Redesigning a nanobody against a Methanosarcina corrinoid protein

The target is the dimethylamine methyltransferase corrinoid protein of an unclassified Methanosarcina.

Target sequence: MKKGPNKMADIEGLLHEIADAVISCKQEKVLEEVEKAKAELPPEEIIEKGLSAGMNQVGILFERGKLFLPHVMMAADAMTAGVKLLEESMPTGTREKKPGVIVNGTVEGDVHEIGKSIVSTMAAICWF

Starting nanobody, numbered sequentially along the chain: EVQLVESGGGLVQAGGSLRLSCVASGITIEDDLMAWYRQPPGNERDWVATIIDDRTLYADSVKGRFTVSRDNAKNTLYLQMNSLEPEDTATYYCWDLEDDIWGQGTLVTVSS

Backbone model:
């Protein structure tokens, strides 16, 4: 009888695949893996532990000089596509208040408060 | 054992061309984010070009002169370098993001 460890490993695998796809800038793969994860996980967890986790790792690679701004921008595009997919799958009205409200208007303040590099700025913008 | 091995470097006159190869073993590079970097003598390692799926990105200093490509059947990444300039003199490295590995480098010397 299969128990929690196998189901936990499958869920962790889904989240890892999403994060890896963001890091590798593979937008179609992000969409594919997010679609699979929707059946198992709430959108908030997919965003936090999959999409945002991948983008955080992109930030680390950028700080280490392994990635440059064009890579960061493409990873952010892939993450944004995943967020949009999740929003389209939600009931109308549930998402009206969140993602579209804080575009550009908070960028400068968030950048300085986070204290992070250009990656944090791009992630904050795309997150909204 | 996971390895990237660059080859194809050498001495070439300004205006000339070279093609670098990066052969991967122990991993499959199909559709990986891979990049070329270079380290000029006495300087830090600089980004040159990146390939992701079918997309390519180039540093401004090489755009229009260098082309990155890959042959998945041969598990090999290429850098075609045309119109070489003395400033292109460097040790060239390939890098695979997914496994975070570097090759050992191949030296390119461009003489005037």
């Amino acid at each position: 009888m299969k128990k929690g460890p196998n189901k936990m490993a499958d869920i962790e695998g889904l989240l890892h695949e999403i994060a890896d796809a963001v890091i590798s800038c593979k937008q179609e793969k992000v969409l594919e893996e997010v679609e699979k994860a929707k059946a198992e996980l709430p959108p908030e967890e997919i965003i936090e532990k999959g999409l945002s986790a991948g983008m955080n790792q992109v930030g680390i690679l950028f700080e280490r000089g392994k990635l440059f701004l064009p890579h960061v921008m493409m990873a952010a595009d892939a993450m944004t596509a995943g967020v949009k997919l999740l929003e389209e799958s939600m009931p109308t009205g549930t998402r009206e208040k969140k993602p579209g409200v804080i575009v550009n208007g908070t960028v400068e303040g968030d950048v300085h408060e986070i204290g992070k590099s250009i990656v944090s700025t791009m992630a904050a913008i795309c997150w909204f | 054992e996971v390895q990237l091995v660059e080859s194809g470097g050498g001495l070439v006159q300004a205006g000339g061309s070279l093609r670098l190869s990066c052969v991967a073993s122990g991993i499959t590079i199909e559709d990986d984010l891979m990049a070329w970097y270079r380290q000029p003598p006495g300087n830090e390692r600089d980004w040159v070009a990146t390939i992701i799926d079918d997309r390519t990105l180039y540093a401004d200093s090489v755009k229009g002169r260098f082309t990155v490509s890959r042959d998945n059947a041969k598990n090999t990444l290429y850098l075609q370098m045309n119109s070489l300039e003395p400033e292109d003199t460097a040790t060239y490295y390939c890098w695979d993001l997914e496994d975070d590995i570097w090759g050992q480098g191949t030296l390119v010397t461009v003489s005037s």

Every structure and effect on binding here is a computer model's estimate, presumably sensible but never measured.

The first mutant is Arg55His, in the nanobody's CDR2. The arginine hydrogen-bonds to the backbone of target Cys25 and rests against Met74. The replacement is predicted to be harmful. The model cannot place this mutant reliably, perhaps because histidine is too short to reach that backbone.

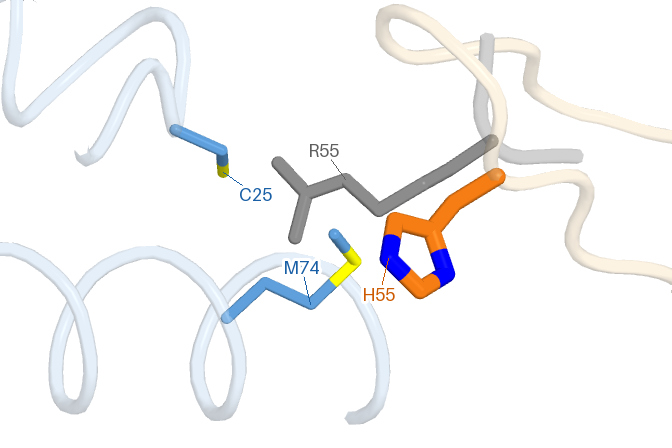
Arg55His is shown with the old side chain in gray, the new one in orange, and target Cys25 and Met74 in blue. Each close-up shows one of several predicted models, with close polar atoms joined by dashes; the text counts only contacts that most of the models share.

Next comes Asp32Gln + Ile52Val + Leu57Thr. Asp32 grazes target Lys26, Ile52 lies against target Cys25 and Met74, and Leu57 against target Pro70 and Met74. Predicted binding is weaker, so the starting design remains the running best. No dependable complex emerges. Trimming both hydrophobic side chains may leave Met74 poorly covered.

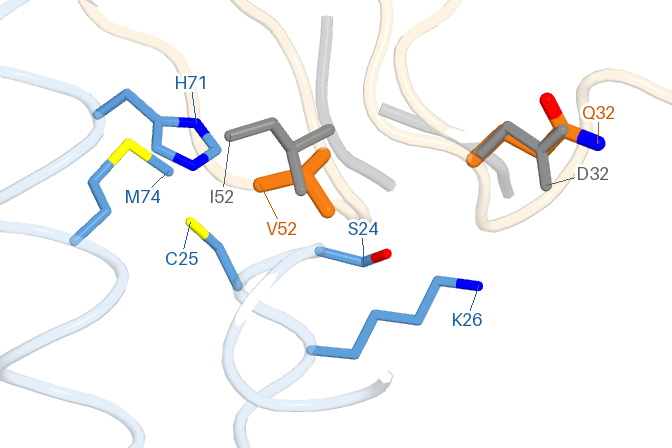
Ile52Val and Asp32Gln appear with target Cys25, Lys26 and Met74.

Thr50Tyr + Ile52Val + Thr56Tyr stays within CDR2. Thr50 touches and hydrogen-bonds to target His71, Ile52 meets target Cys25 and Met74, and Thr56 has no consistent partner. The combination is predicted to boost binding greatly and becomes the running best.

Tyr50 now lies against target Pro70, His71 and Met74, Val52 meets Cys25, Lys26 and Met74, and Tyr56 only brushes Met74. The nanobody shifts, giving up hydrogen bonds to target Lys26 and Lys66, while its Asp53 bonds to the backbone of target Gln27 and its Arg55 pairs with target Asp77. A broad aromatic ring plausibly covers the largely nonpolar patch better than threonine, though this mutant alone cannot assign the credit.

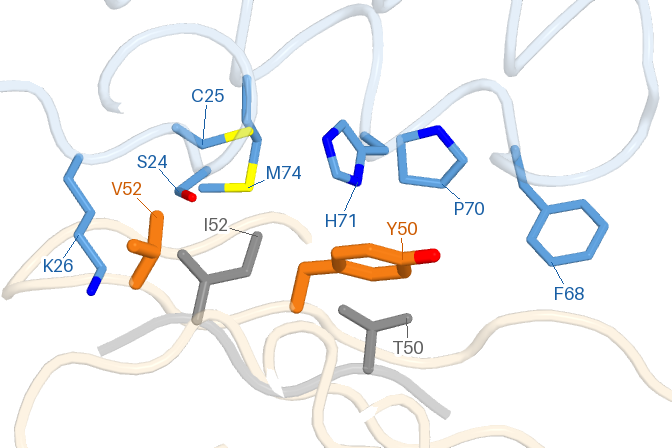
Ile52Val and Thr50Tyr are drawn with target Cys25, Pro70, His71 and Met74.

In Val52Ser + Arg55Glu + Glu98Asp, serine replaces the valine touching target Cys25, Lys26 and Met74. Arg55 and Glu98 form salt bridges with target Asp77 and Lys26, respectively. By the score, the mutant is far inferior. Its position is uncertain, but a negative charge near Asp77 and a hydroxyl in a nonpolar contact could both be costly.

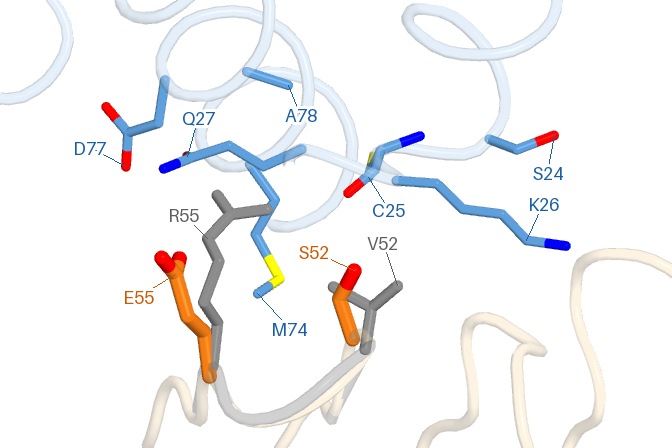
Arg55Glu and Val52Ser are overlaid on the earlier pose, with target Cys25, Met74 and Asp77.

Val52Thr + Glu98Asp revisits the valine beside target Cys25 and Met74 and the CDR3 glutamate paired with target Lys26. The pair is predicted to diminish binding sharply. The model settles on no clear arrangement. Threonine has valine's shape, so its polarity may be the trouble, although the shorter acid could also contribute.

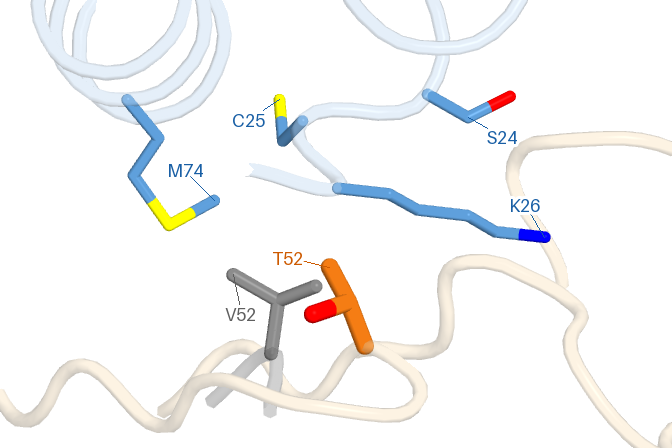
Val52Thr is shown among target Ser24, Cys25, Lys26 and Met74.

Tyr50Thr restores the original residue where the ring covers target Pro70, His71 and Met74. Predicted binding is much weaker, and the docking becomes unreliable. As a lone replacement, it shows that the running best depends on Tyr50 in the model, probably because threonine cannot span that patch.

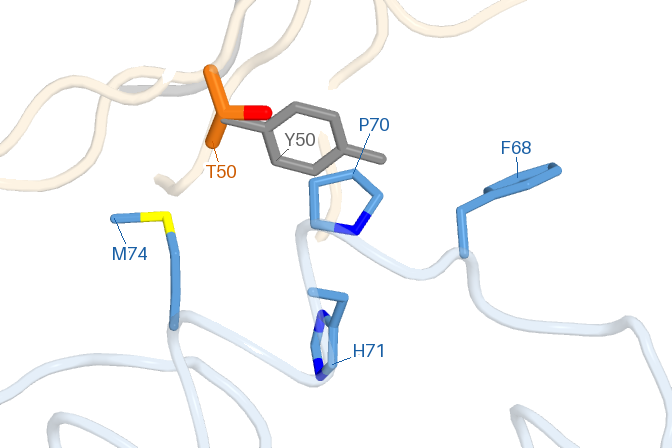
Tyr50Thr appears with target Phe68, Pro70, His71 and Met74.

Leu33Met alters a CDR1 residue that touches target Cys25. It is predicted to be helpful and joins the running best. Met33 keeps that contact and also reaches target His71 and Met74, while nanobody Trp95 comes to rest on target Phe68. The longer, unbranched side chain probably threads into space that leucine cannot fill.

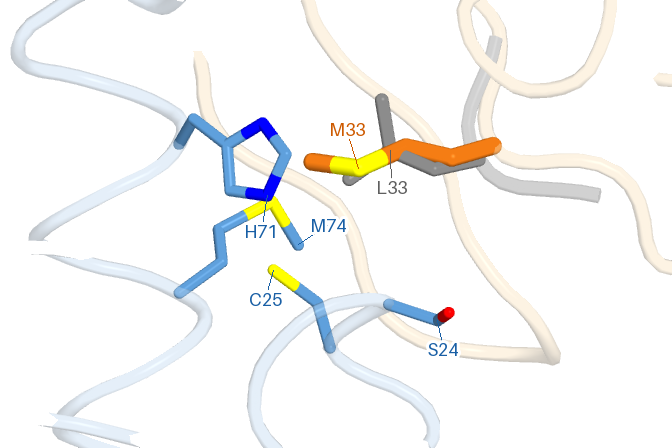
Leu33Met is drawn with target Ser24, Cys25, His71 and Met74.

Arg55Thr follows. The arginine now hydrogen-bonds to target Gln27 and the backbones of Cys25 and Met74, besides pairing with Asp77. The replacement is predicted to be very harmful. No trustworthy placement is found, and a short, neutral threonine presumably cannot bridge these two stretches of the target.

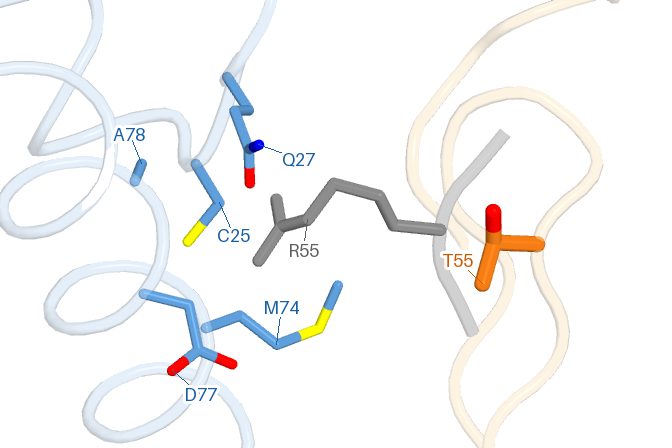
Arg55Thr is shown with target Cys25, Gln27, Met74 and Asp77.

Arg55Lys puts a different positive side chain into the same network of hydrogen bonds and paired charges. It is inferior by the score. Lys55 makes no lasting contact with the target, and nanobody Met33 and Leu57 lose some packing, although others gain contacts, including framework Tyr37 and Trp47. Charge alone seems insufficient: arginine's flat guanidinium group can donate hydrogen bonds across a wider span than lysine's amine.

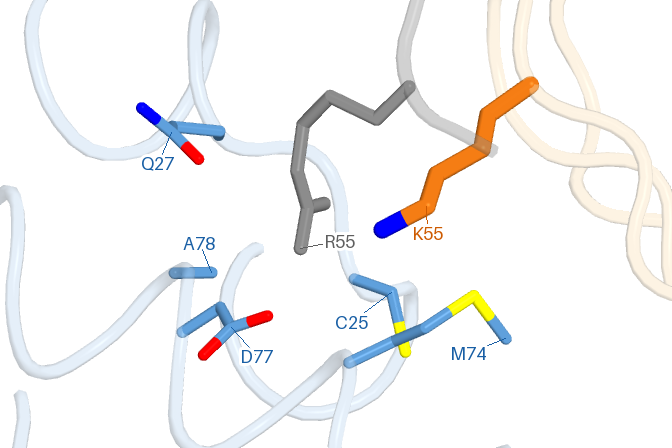
Arg55Lys appears with target Cys25, Gln27, Met74 and Asp77.

Met33Ile + Leu57Ile + Leu97Phe exchanges hydrophobic shapes. Met33 touches target Cys25, His71 and Met74, Leu57 covers target Pro70, Met73 and Met74, and Leu97 skims target His71. Predicted binding is far weaker, with no well-defined complex. Branching near the backbone or the added ring may spoil the fit.

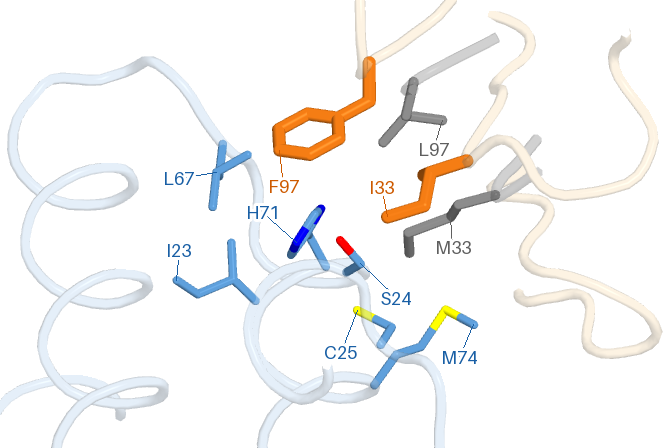
Met33Ile and Leu97Phe are drawn with target Ile23, Cys25, His71 and Met74.

In Asp31Asn + Val52Gln + Tyr56Ile, the outgoing aspartate makes a backbone hydrogen bond to target Lys26, the valine meets target Cys25 and Met74, and the tyrosine brushes Met74. Together the replacements are predicted to diminish binding greatly. There are no reliable contacts to read, but a long, polar glutamine in valine's place is a reasonable suspect.

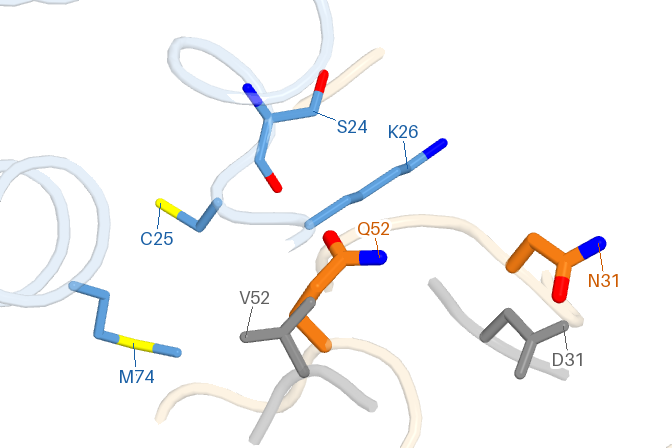
Val52Gln and Asp31Asn are shown with target Cys25, Lys26 and Met74.

Met33Gln + Val52Asn + Leu97Thr brings polar groups to positions that together touch target Cys25, His71 and Met74. The score rates it far inferior, and its binding mode is unresolved. Burying polar groups without hydrogen-bond partners would explain this.

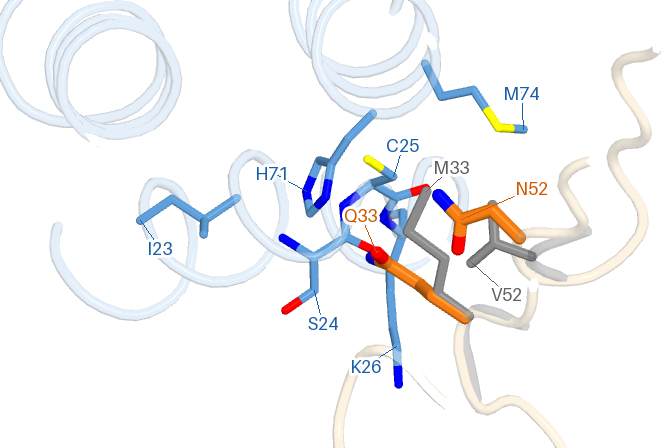
Met33Gln and Val52Asn are overlaid on the earlier pose, with target Cys25, His71 and Met74.

Thr28Asp + Tyr50Thr + Asp53Glu spans CDR1 and CDR2. Thr28 has no stable contact, Tyr50 rests on target Pro70 and Met74, and Asp53 sits near the similarly charged target Glu28. The set is predicted to be very harmful, and the model is unsure where it docks. Losing the ring could be enough, as it is when Tyr50Thr stands alone.

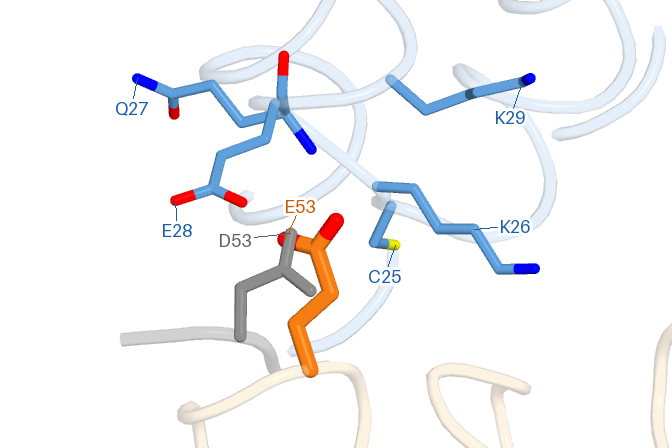
Asp53Glu appears with target Lys26, Gln27, Glu28 and Lys29.

Asp53Glu + Glu98Asp lengthens the acid near target Glu28 and shortens the one paired with target Lys26. Predicted binding is stronger, making this the running best. Glu53 lies along target Lys26, Gln27 and Glu28 and hydrogen-bonds to the backbones of Gln27, Glu28 and Lys29, while Asp98 keeps the salt bridge.

Backbone NH groups at the start of a helix are good partners for a carboxylate, which may outweigh the continuing repulsion from Glu28. Neither replacement is tested alone, but the result also points toward Val52Thr as the problem in the earlier Val52Thr + Glu98Asp.

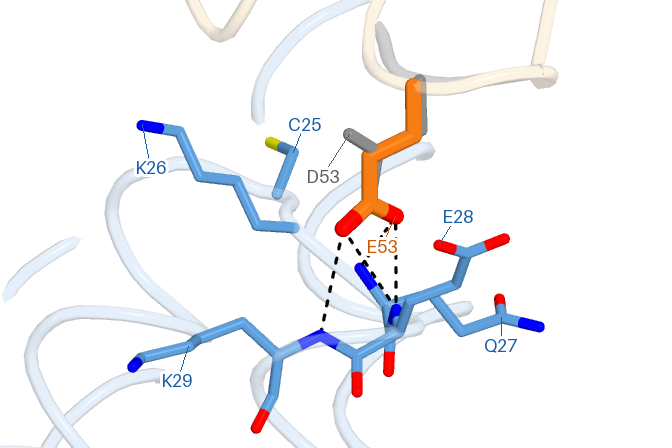
Asp53Glu is drawn beside the target stretch from Cys25 to Lys29.

Glu53Tyr + Arg55His + Leu57Pro replaces that backbone-binding glutamate, the arginine paired with target Asp77, and the leucine on target Pro70 and Met74. It is predicted to diminish binding severely. No convincing complex results, possibly because both polar networks are disrupted while proline strains the nanobody backbone.

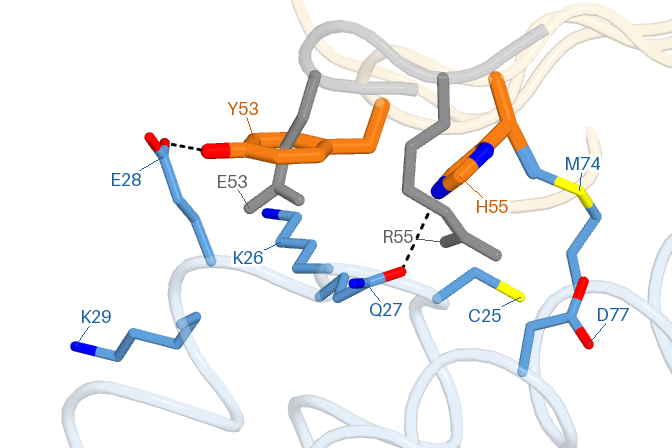
Arg55His and Glu53Tyr are shown with target Gln27, Glu28, Met74 and Asp77.

Tyr50Leu swaps the ring on target Pro70, His71 and Met74 for an aliphatic side chain. Predicted binding is much weaker, and the placement is doubtful. Hydrophobicity alone apparently cannot substitute for tyrosine's reach and flat face.

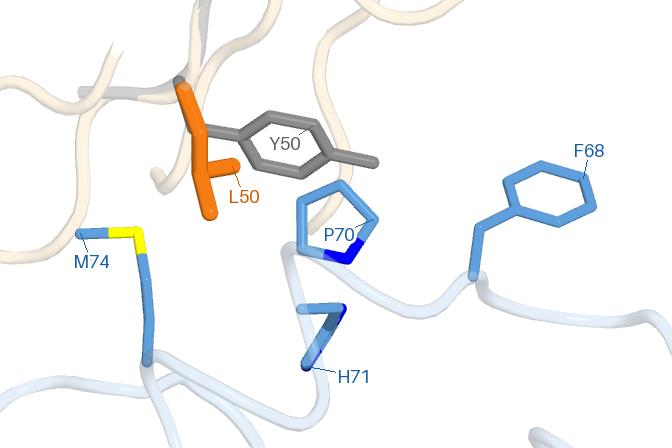
Tyr50Leu is overlaid on the earlier pose, with target Pro70, His71 and Met74.

Met33Lys + Arg55Lys + Asp98Trp changes the methionine against target Cys25, His71 and Met74, along with the partners of target Asp77 and Lys26. This mutant is far inferior by the score and has no settled orientation. Likely costs include a buried charge, the loss of arginine's hydrogen bonds, and no acid at position 98 to pair with Lys26.

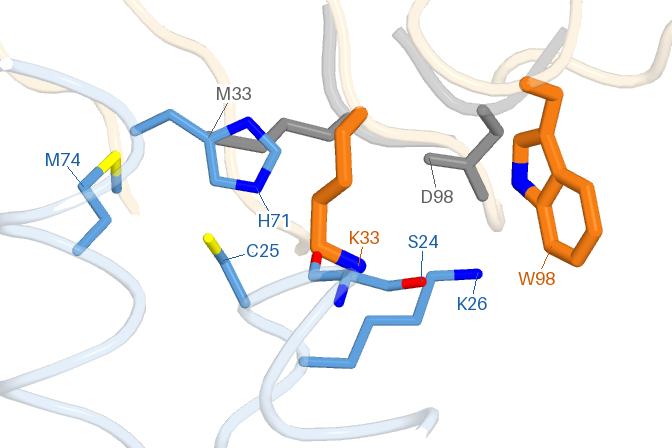
Met33Lys and Asp98Trp are overlaid on the earlier pose, with target Cys25, Lys26, His71 and Met74.

Tyr50Trp + Leu57Met alters two residues that share target Pro70 and Met74, with the tyrosine also touching His71. The pair is predicted to be very harmful. The modelled complex is too uncertain to show why. Tryptophan may be too bulky, though the methionine could also be responsible.

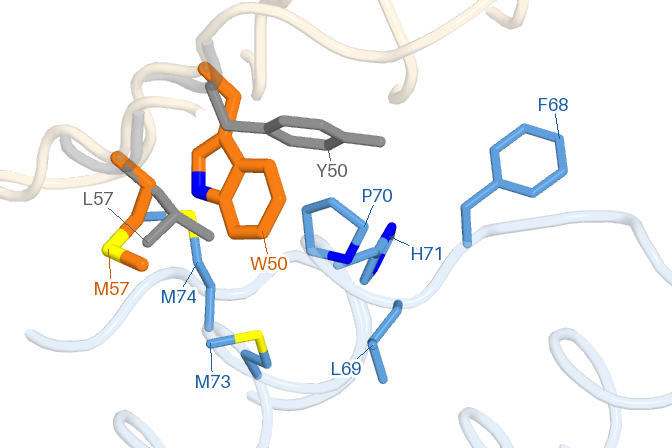
Tyr50Trp and Leu57Met are overlaid on the earlier pose, with target Pro70, His71, Met73 and Met74.

The best design overall carries Leu33Met + Thr50Tyr + Ile52Val + Asp53Glu + Thr56Tyr + Glu98Asp. Its predicted binding is far stronger than the starting nanobody's, and its interface is modelled with confidence.

Final sequence: EVQLVESGGGLVQAGGSLRLSCVASGITIEDDMMAWYRQPPGNERDWVAYIVEDRYLYADSVKGRFTVSRDNAKNTLYLQMNSLEPEDTATYYCWDLDDDIWGQGTLVTVSS

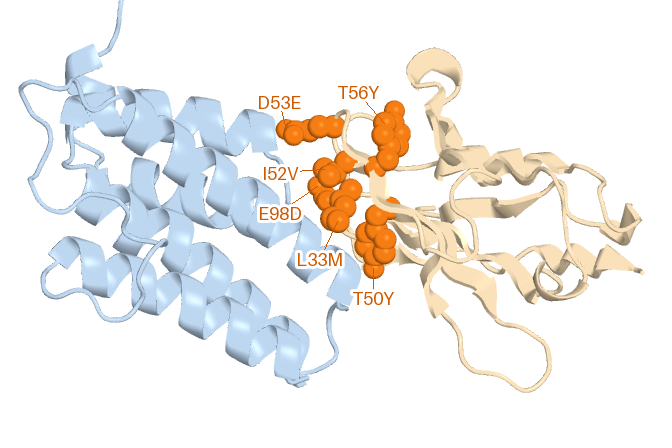
The final complex shows the target in pale blue and the nanobody in pale orange, with side chains that differ from the start as orange spheres.

The predictions favor a binder that closely covers target Cys25, Pro70, His71 and Met74, using tyrosine at position 50, flexible methionine at 33, and nonpolar valine and leucine at 52 and 57. Nanobody Tyr37 and Trp95 extend this surface onto target Phe68. Around it, they favor arginine at 55 to link the target backbone with Gln27 and Asp77, glutamate at 53 for the backbone of target Gln27 to Lys29, and an acid at 98 facing target Lys26.

Single replacements argue against threonine or leucine at 50, and against histidine, threonine or even lysine at 55. Combined replacements suggest, less firmly, avoiding polar or charged side chains at 33 and 52 and leaving Leu57 in place.